# Reading Binder Swaps on a Bacterial Chorismate Mutase

The target is chorismate mutase from bacteria.

Target sequence: MKVIRGAITTENTREDIFKDTVILIEEIMRRNGLKKENLISIFFSATKDLTAAYPAEAVRKEMEFDDVPMMCFQEMEVNGSLPKCIRVAIFTNIDEKQEVKHVYLKEAKNLRPDLA

Starting nanobody, numbered like the target, sequentially along its chain: EVQLVESGGGLVQPGGSLRLSCAASGVTSSNNVMGWFRQAPGKGREFVATHYISSKISRTNYADSVKGRFTISRDNAGNSVYLQMNSLRAEDTAVYYCLFVELNYYLPDYGRFYWGQGTQVTVSS

All structures and outcomes here are computed, with each swap's effect inferred from how a structure prediction model judges the interface; nothing has been measured.

## Round 1: T50M and R112K

The starting design is the first running best. The binder's T50, in CDR2, sits at the edge of the contact, just grazing the target's N110. Its R112, in CDR3, packs against the target's G80. K112 would keep the positive charge, while M50 is longer and greasier than threonine.

With T50M and R112K, the binder is expected to bind less tightly, so neither swap is kept. M50 now rests on the target's P113, and K112 still packs on G80. The contacts don't explain the loss: one improves and the other is unchanged.

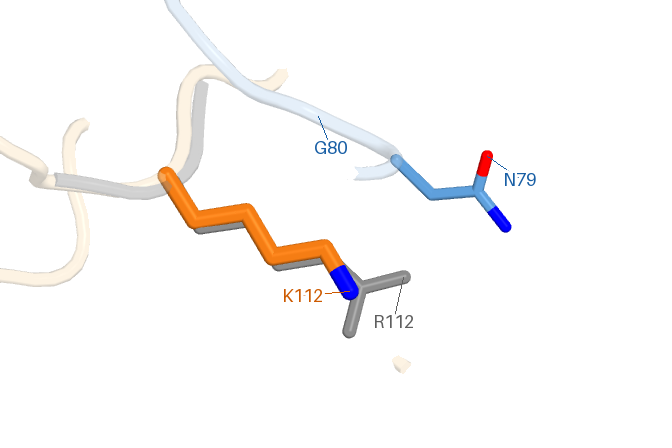
R112K near the target's N79 and G80, with the old side chain in gray, the new one in orange and the target's residues in blue. Each close-up shows one of several predicted models, with close polar atoms joined by dashes; some don't hold up in repeat predictions, and the text doesn't count them.

## Round 2: Y52K, L103P and Y110F

In CDR2, the binder's Y52 packs on the target's P113 and D114. In CDR3, L103 also leans on P113, while Y110 hydrogen-bonds to the target's E75 and packs on E75 and R87. Y110F removes only a hydroxyl group.

The binder bearing all three swaps is predicted to engage the target about as tightly as the running best does, and the running best stays as it was. K52 hydrogen-bonds to the backbone of K109, R112 and L115. P103 keeps its contact with P113, and F110 still packs on E75 and R87 but loses the hydrogen bond. Gains and losses probably offset each other.

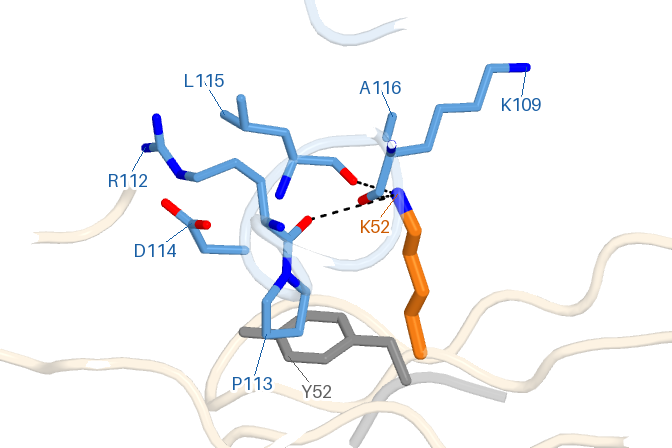
Y52K near the target's K109, R112, P113, D114, L115 and A116.

## Round 3: I53S, L99I and F113L

The binder's I53, in CDR2, has no steady contact with the target. L99, in CDR3, only brushes N110. F113, also in CDR3, does more: its backbone hydrogen-bonds with the backbone of the target's G80, and its ring packs on L82, N110 and L111.

Carrying I53S, L99I and F113L, the complex with the target appears, in the model, more stable than the running best. All three swaps are carried forward. L113 keeps the backbone bond and still packs on L82 and L111. The whole pose shifts, bringing the framework residue F37 onto L111 and F47 onto E107 and N110. Leucine's smaller bulk may allow that shift, but the swaps came together and none can claim the credit.

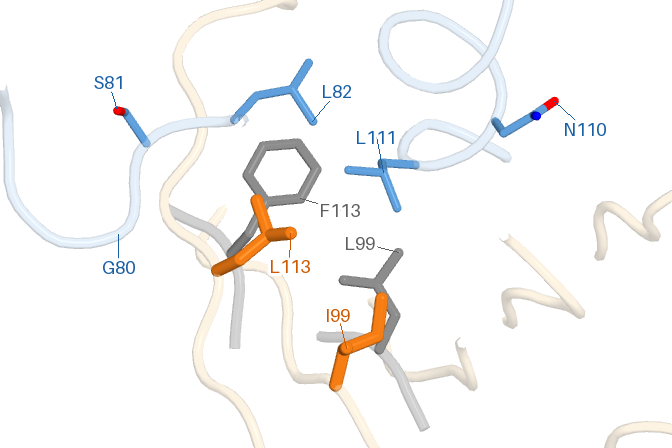
F113L and L99I near the target's G80, S81, L82, N110 and L111.

## Round 4: V33E and D109E

The binder's V33, in CDR1, packs on the target's P113. D109, in CDR3, forms salt bridges with R5 and R87, packs on A7 and Y104, and makes a backbone hydrogen bond to R87. D109E keeps the charge on a longer side chain; V33E puts a charge where there was none.

V33E with D109E, when compared with the running best, is predicted to produce far looser binding, and both are dropped. The model finds no placement it trusts, so there are no new contacts to read. One likely cause is the cost of setting a charged glutamate against a greasy proline, though D109E may share the blame.

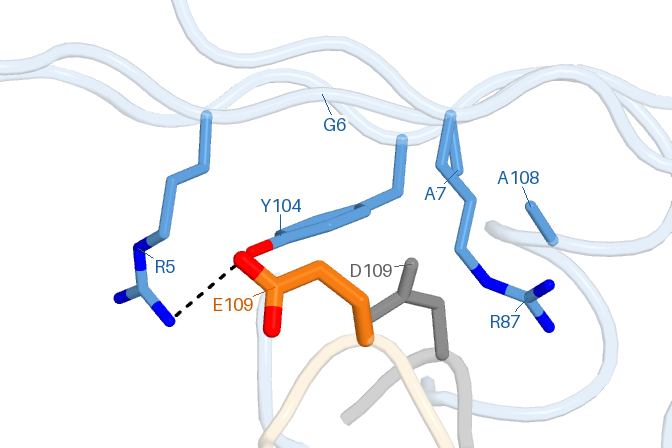
D109E near the target's R5, G6, A7, R87, Y104 and A108.

## Round 5: Y110R and R112T

Two CDR3 positions change. The binder's Y110 hydrogen-bonds to the target's E75 and packs on E75 and R87; R112 packs on G80. The first swap brings in a positive charge and the second removes one.

With Y110R and R112T, the binder is expected to bind more tightly, and both swaps join the running best. R110 forms a salt bridge with E75, although it also sits close to the like-charged R87. The smaller T112 still packs on G80, and D109 gains a hydrogen bond to Y104. The new salt bridge may help, but this round cannot separate the two swaps.

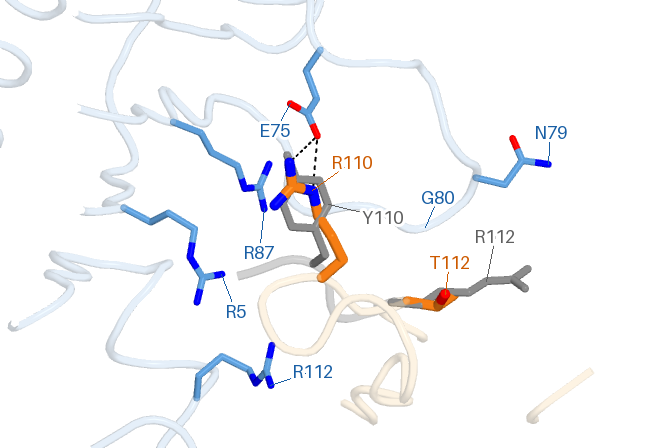
Y110R and R112T near the target's R5, E75, N79, G80, R87 and R112.

## Round 6: Y52N and D109R

The binder's Y52 packs on the target's P113 and D114. D109 holds a salt bridge with R5, and it both hydrogen-bonds to and packs on Y104. Y52N gives up an aromatic ring, and D109R reverses a charge.

The binder bearing Y52N and D109R is predicted to engage the target far less tightly than the running best does, so neither is kept. No reliable pose emerges. Arginine at 109 would probably face the target's R5 with the same charge, where aspartate had the opposite one.

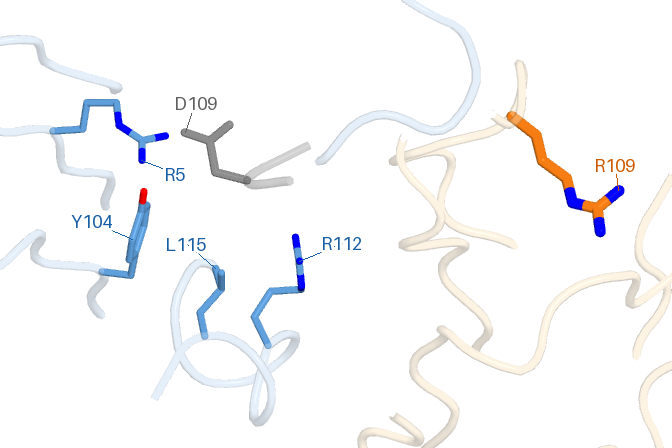
D109R, laid onto the earlier design's pose, near the target's R5, Y104, R112 and L115.

## Round 7: Y52W, R110Y and T112R

Y52 still packs on the target's P113 and D114, and tryptophan would offer a larger aromatic surface. The other two swaps return the binder's positions 110 and 112 to their starting residues. R110 has its salt bridge with E75 and its uneasy closeness to R87; T112 packs on G80.

Carrying these three swaps, the complex with the target appears, in the model, less stable than the running best, which stays unchanged. W52 keeps both of the tyrosine's contacts, Y110 recovers its hydrogen bond to E75, and R112 packs on G80. Elsewhere, F37 loses L111, F47 loses N110, and T50 loses a hydrogen bond to the backbone of N110. Those losses are the likeliest reason.

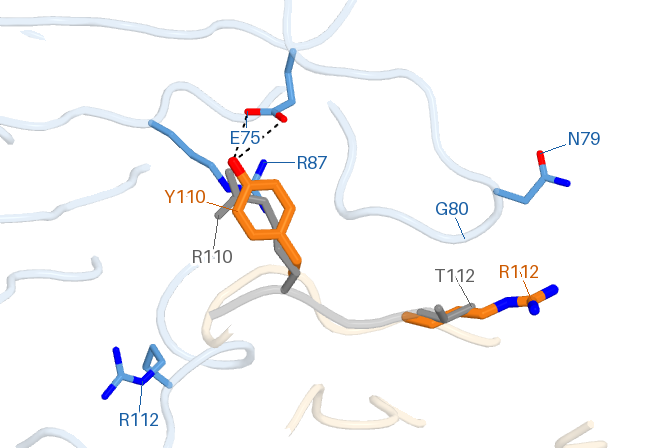
R110Y and T112R near the target's E75, N79, G80, R87 and R112.

## Round 8: Y52W and R110Y

This is the previous set without T112R, so the binder keeps T112 on the target's G80. As before, Y52 starts out packed on P113 and D114, and R110 is paired with E75 beside R87.

Y52W with R110Y, when compared with the running best, is predicted to produce tighter binding, and both swaps are carried forward. W52 covers P113 and D114, Y110 hydrogen-bonds to E75 and packs on E75 and R87, and L103 now reaches D114. Set beside round 7, this isolates position 112: in this context, threonine is predicted to serve better than arginine. A smaller, uncharged side chain may simply suit the spot beside G80.

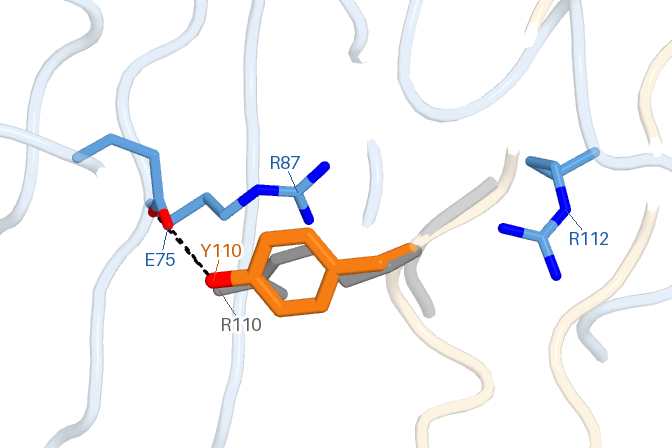
R110Y near the target's E75, R87 and R112.

## Round 9: R59G, L103Y and P108I

In CDR2, the binder's R59 packs on the target's P113 and hydrogen-bonds to the backbone of D114. In CDR3, L103 packs on R112 and D114, and P108 makes a backbone hydrogen bond to R112.

With these three swaps, the binder is expected to bind far less tightly, and none is kept. G59 scarcely reaches P113. Y103 stays on R112 and hydrogen-bonds to the backbone of L111, while I108 keeps its backbone bond. D109 loses its backbone bond to R87 and its packing on Y104. Glycine has no side chain to replace arginine's contacts, which probably accounts for part of the loss.

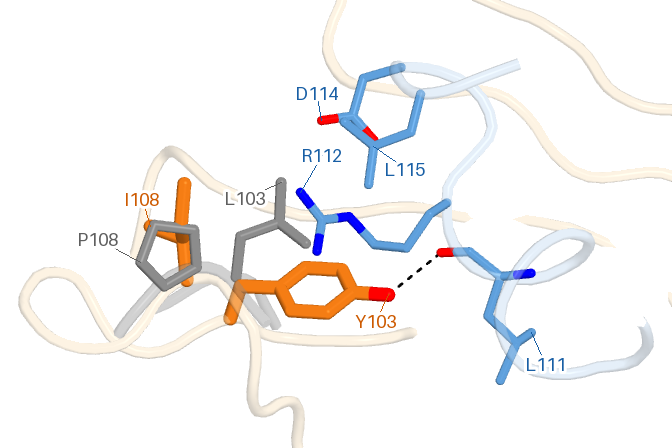
L103Y and P108I near the target's L111, R112, D114 and L115.

## Round 10: T50D and D109S

The binder's T50 now hydrogen-bonds to the backbone of the target's N110 and packs on L111 and P113. D109 has a salt bridge with R5, a hydrogen bond to Y104 as well as packing on it, and a backbone bond to R87.

The binder bearing T50D and D109S is predicted to engage the target far less tightly than the running best does, and both are dropped. The pose shifts. D50 bonds to N110 but loses its packing on L111 and P113. S109 keeps the backbone bond to R87 and the packing on Y104, but not the salt bridge. Serine has no charge to offer R5, a likely contributor to the loss.

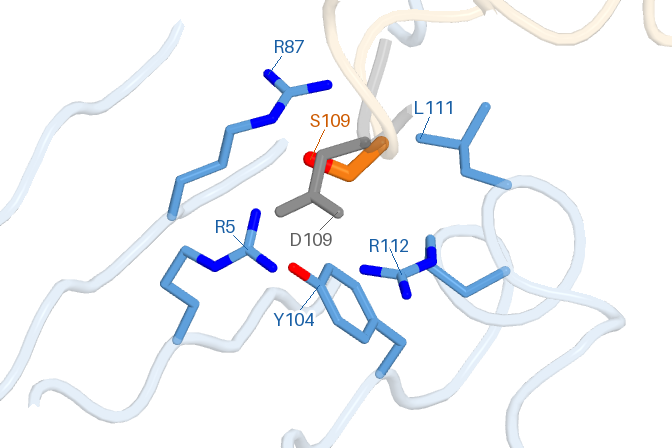
D109S near the target's R5, R87, Y104, L111 and R112.

## Round 11: L103R and L113Q

The binder's L103 packs on the target's R112 and D114. L113 holds the backbone-to-backbone hydrogen bond with G80. Both swaps put a polar side chain in place of a greasy one.

Carrying L103R and L113Q, the complex with the target appears, in the model, far less stable than the running best, and neither swap is kept. R103 gains a salt bridge with D114 but sits near the like-charged R112. Q113 keeps the bond with G80 and packs on L82. The pose shifts, costing F37 its contact with L111 and F47 its contact with N110. Repulsion between R103 and the target's R112 may play a part.

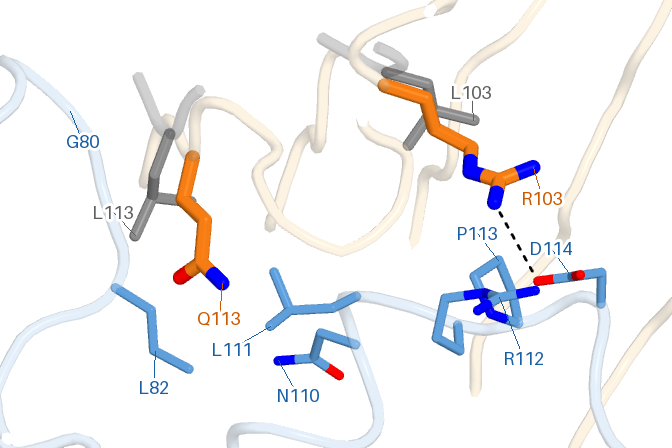
L113Q and L103R near the target's G80, L82, N110, L111, R112, P113 and D114.

## Round 12: T50Y and Y110K

The binder's T50 touches the target's N110, L111 and P113, as described in round 10. Y110 hydrogen-bonds to E75 and packs on E75 and R87. One swap adds a bulky ring; the other trades a ring for a positive charge.

T50Y with Y110K, when compared with the running best, is predicted to produce far looser binding, so both are discarded. The model settles on no dependable pose. Tyrosine may be too large for threonine's place, but the pairing leaves that open.

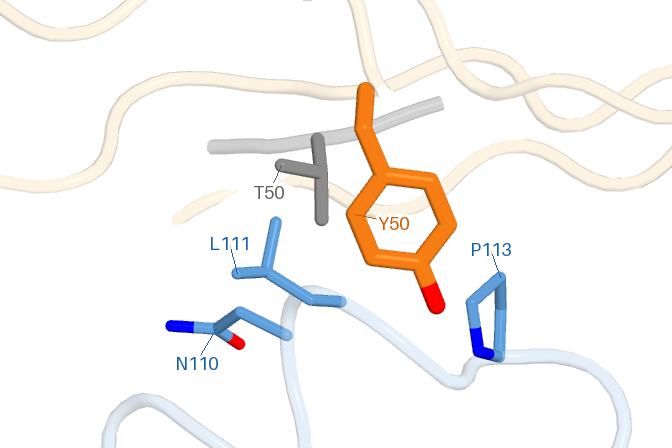
T50Y near the target's N110, L111 and P113.

## Round 13: W52Y and I99L

Both swaps restore starting residues. The binder's W52 packs on the target's P113 and D114, while I99 makes only marginal contact with L111.

With W52Y and I99L, the binder is expected to bind far less tightly, and the running best keeps W52 and I99. Y52 holds P113 but not D114, and L99 merely grazes N110. The pose shifts, and the contacts of F37 with L111, F47 with N110, and T50 with the backbone of N110 all disappear. Tyrosine's smaller ring may cover the target less well, though I99L could also matter.

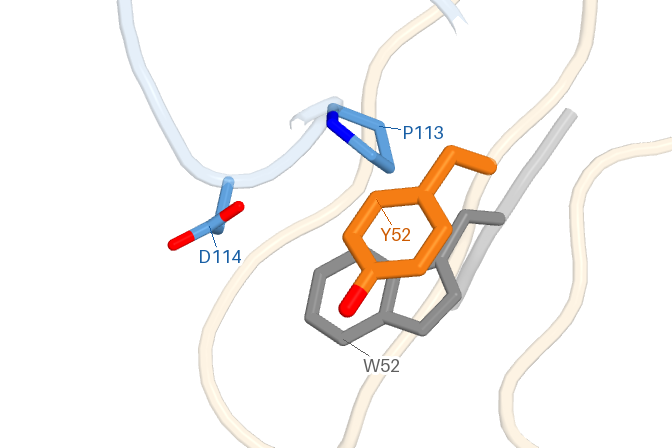
W52Y near the target's P113 and D114.

## Round 14: R59M, P108I and L113S

The binder's R59 packs on the target's P113 and hydrogen-bonds to the backbone of D114. P108 and L113 contribute backbone hydrogen bonds, to R112 and G80 respectively.

The binder bearing these three swaps is predicted to engage the target far less tightly than the running best does, and none is carried forward. With no trustworthy pose, the contacts cannot apportion blame. Methionine cannot supply arginine's hydrogen bond, which is one plausible cost.

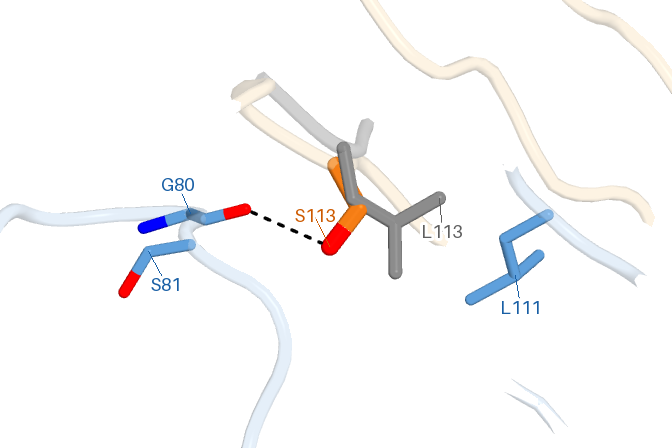
L113S near the target's G80, S81 and L111.

## Round 15: T50R, L103T and D109N

Three contact residues change at once: the binder's T50, on the target's N110, L111 and P113; L103, on R112 and D114; and D109, with its links to R5, R87 and Y104. D109N is close in size but removes the charge.

Carrying these swaps, the complex with the target appears, in the model, far less stable than the running best, and all three are dropped. R50 hydrogen-bonds to N110 but sits near the like-charged K109. T103 finds no steady partner, and N109 keeps only its packing on Y104. The pose shifts as well. Losing the charge that paired with R5 is probably part of the cost.

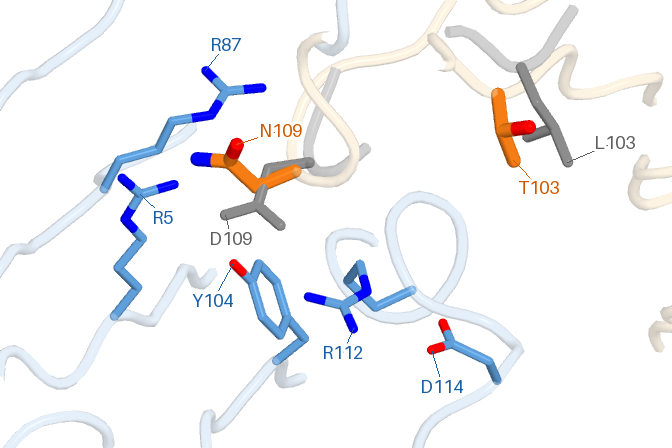
D109N and L103T near the target's R5, R87, Y104, R112 and D114.

## Round 16: Y110K and L113V

Lysine returns at the binder's position 110, where Y110 bonds to the target's E75 and packs on E75 and R87. This time its partner is L113V, a greasy-for-greasy swap at the residue whose backbone bonds with G80.

Y110K with L113V, when compared with the running best, is predicted to produce far looser binding, and neither is kept. Again there is no pose to rely on. Lysine lacks tyrosine's ring and would bring a positive charge near R87, which may hurt, although arginine was tolerated here in round 5 alongside R112T.

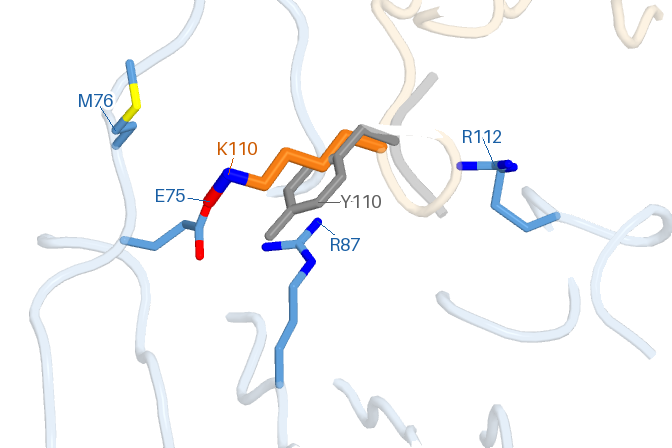
Y110K near the target's E75, M76, R87 and R112.

## Round 17: D109R and T112A

The binder's D109 still has its salt bridge with the target's R5, its backbone bond to R87 and its contacts with Y104. T112 packs on G80. One swap reverses a charge; the other trims a small side chain further.

With D109R and T112A, the binder is expected to bind far less tightly, and both are dropped. No confident placement results. Like charges at R109 and the target's R5 offer a likely reason, but T112A was not tested alone.

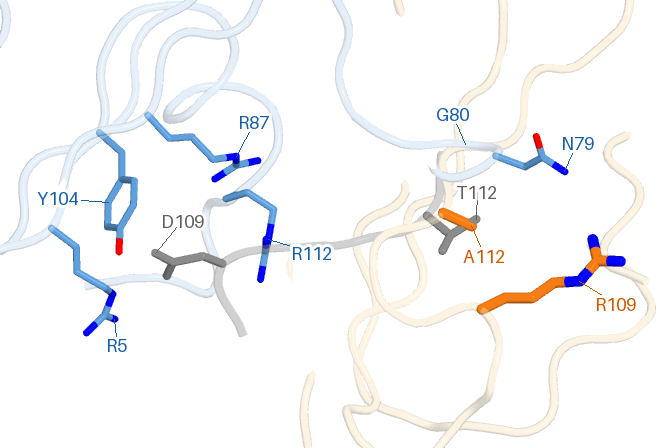
D109R and T112A, laid onto the earlier design's pose, near the target's R5, N79, G80, R87, Y104 and R112.

## The Best Design

The overall best is the design from round 8. It differs from the start by Y52W, I53S, L99I, R112T and F113L, and is predicted to bind far more tightly.

Best design: EVQLVESGGGLVQPGGSLRLSCAASGVTSSNNVMGWFRQAPGKGREFVATHWSSSKISRTNYADSVKGRFTISRDNAGNSVYLQMNSLRAEDTAVYYCIFVELNYYLPDYGTLYWGQGTQVTVSS

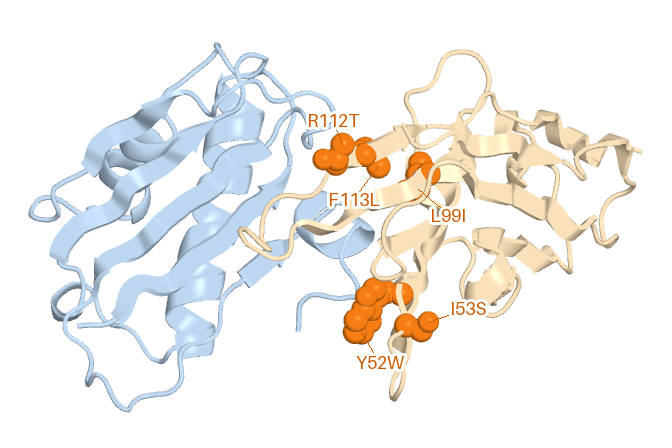
The whole final complex, with the target in pale blue, the binder in pale orange, and the side chains that differ from the start as orange spheres.

## What This Target Wants from a Binder

The predictions favor an aspartate at the binder's 109, facing the target's R5 and Y104. Glutamate, serine, asparagine and arginine all accompany large predicted losses, though never alone. Keep the negative charge, and avoid a positive one above all.

At 52, they favor a broad aromatic side chain over the target's P113 and D114. Tryptophan appears in the best design, and lysine came out about even in its one mixed trial. Nearby, threonine at 50 and arginine at 59 link CDR2 to the target's 110–114 stretch, and every replacement tried there came with a loss.

At 110, tyrosine suits the pair E75 and R87 by combining a hydrogen bond with packing. Phenylalanine and arginine were tolerated in company; lysine failed twice, each time with a partner.

At 112, beside G80, small and uncharged is the safer choice. Threonine over arginine is the one preference here isolated by a direct comparison.

At 103 and 113, leucine is favored. Polar replacements at either position coincided with large losses, but so did L103Y and L113V, so greasiness alone is no guarantee. Proline at 103 came out about even in a mixed trial.

Above all, avoid like charges near the target's R5, R87, K109 and R112, and be wary of swaps that shift the pose and pull F37 and F47 away from L111 and N110. Most swaps were tested in groups, so these remain leanings rather than rules.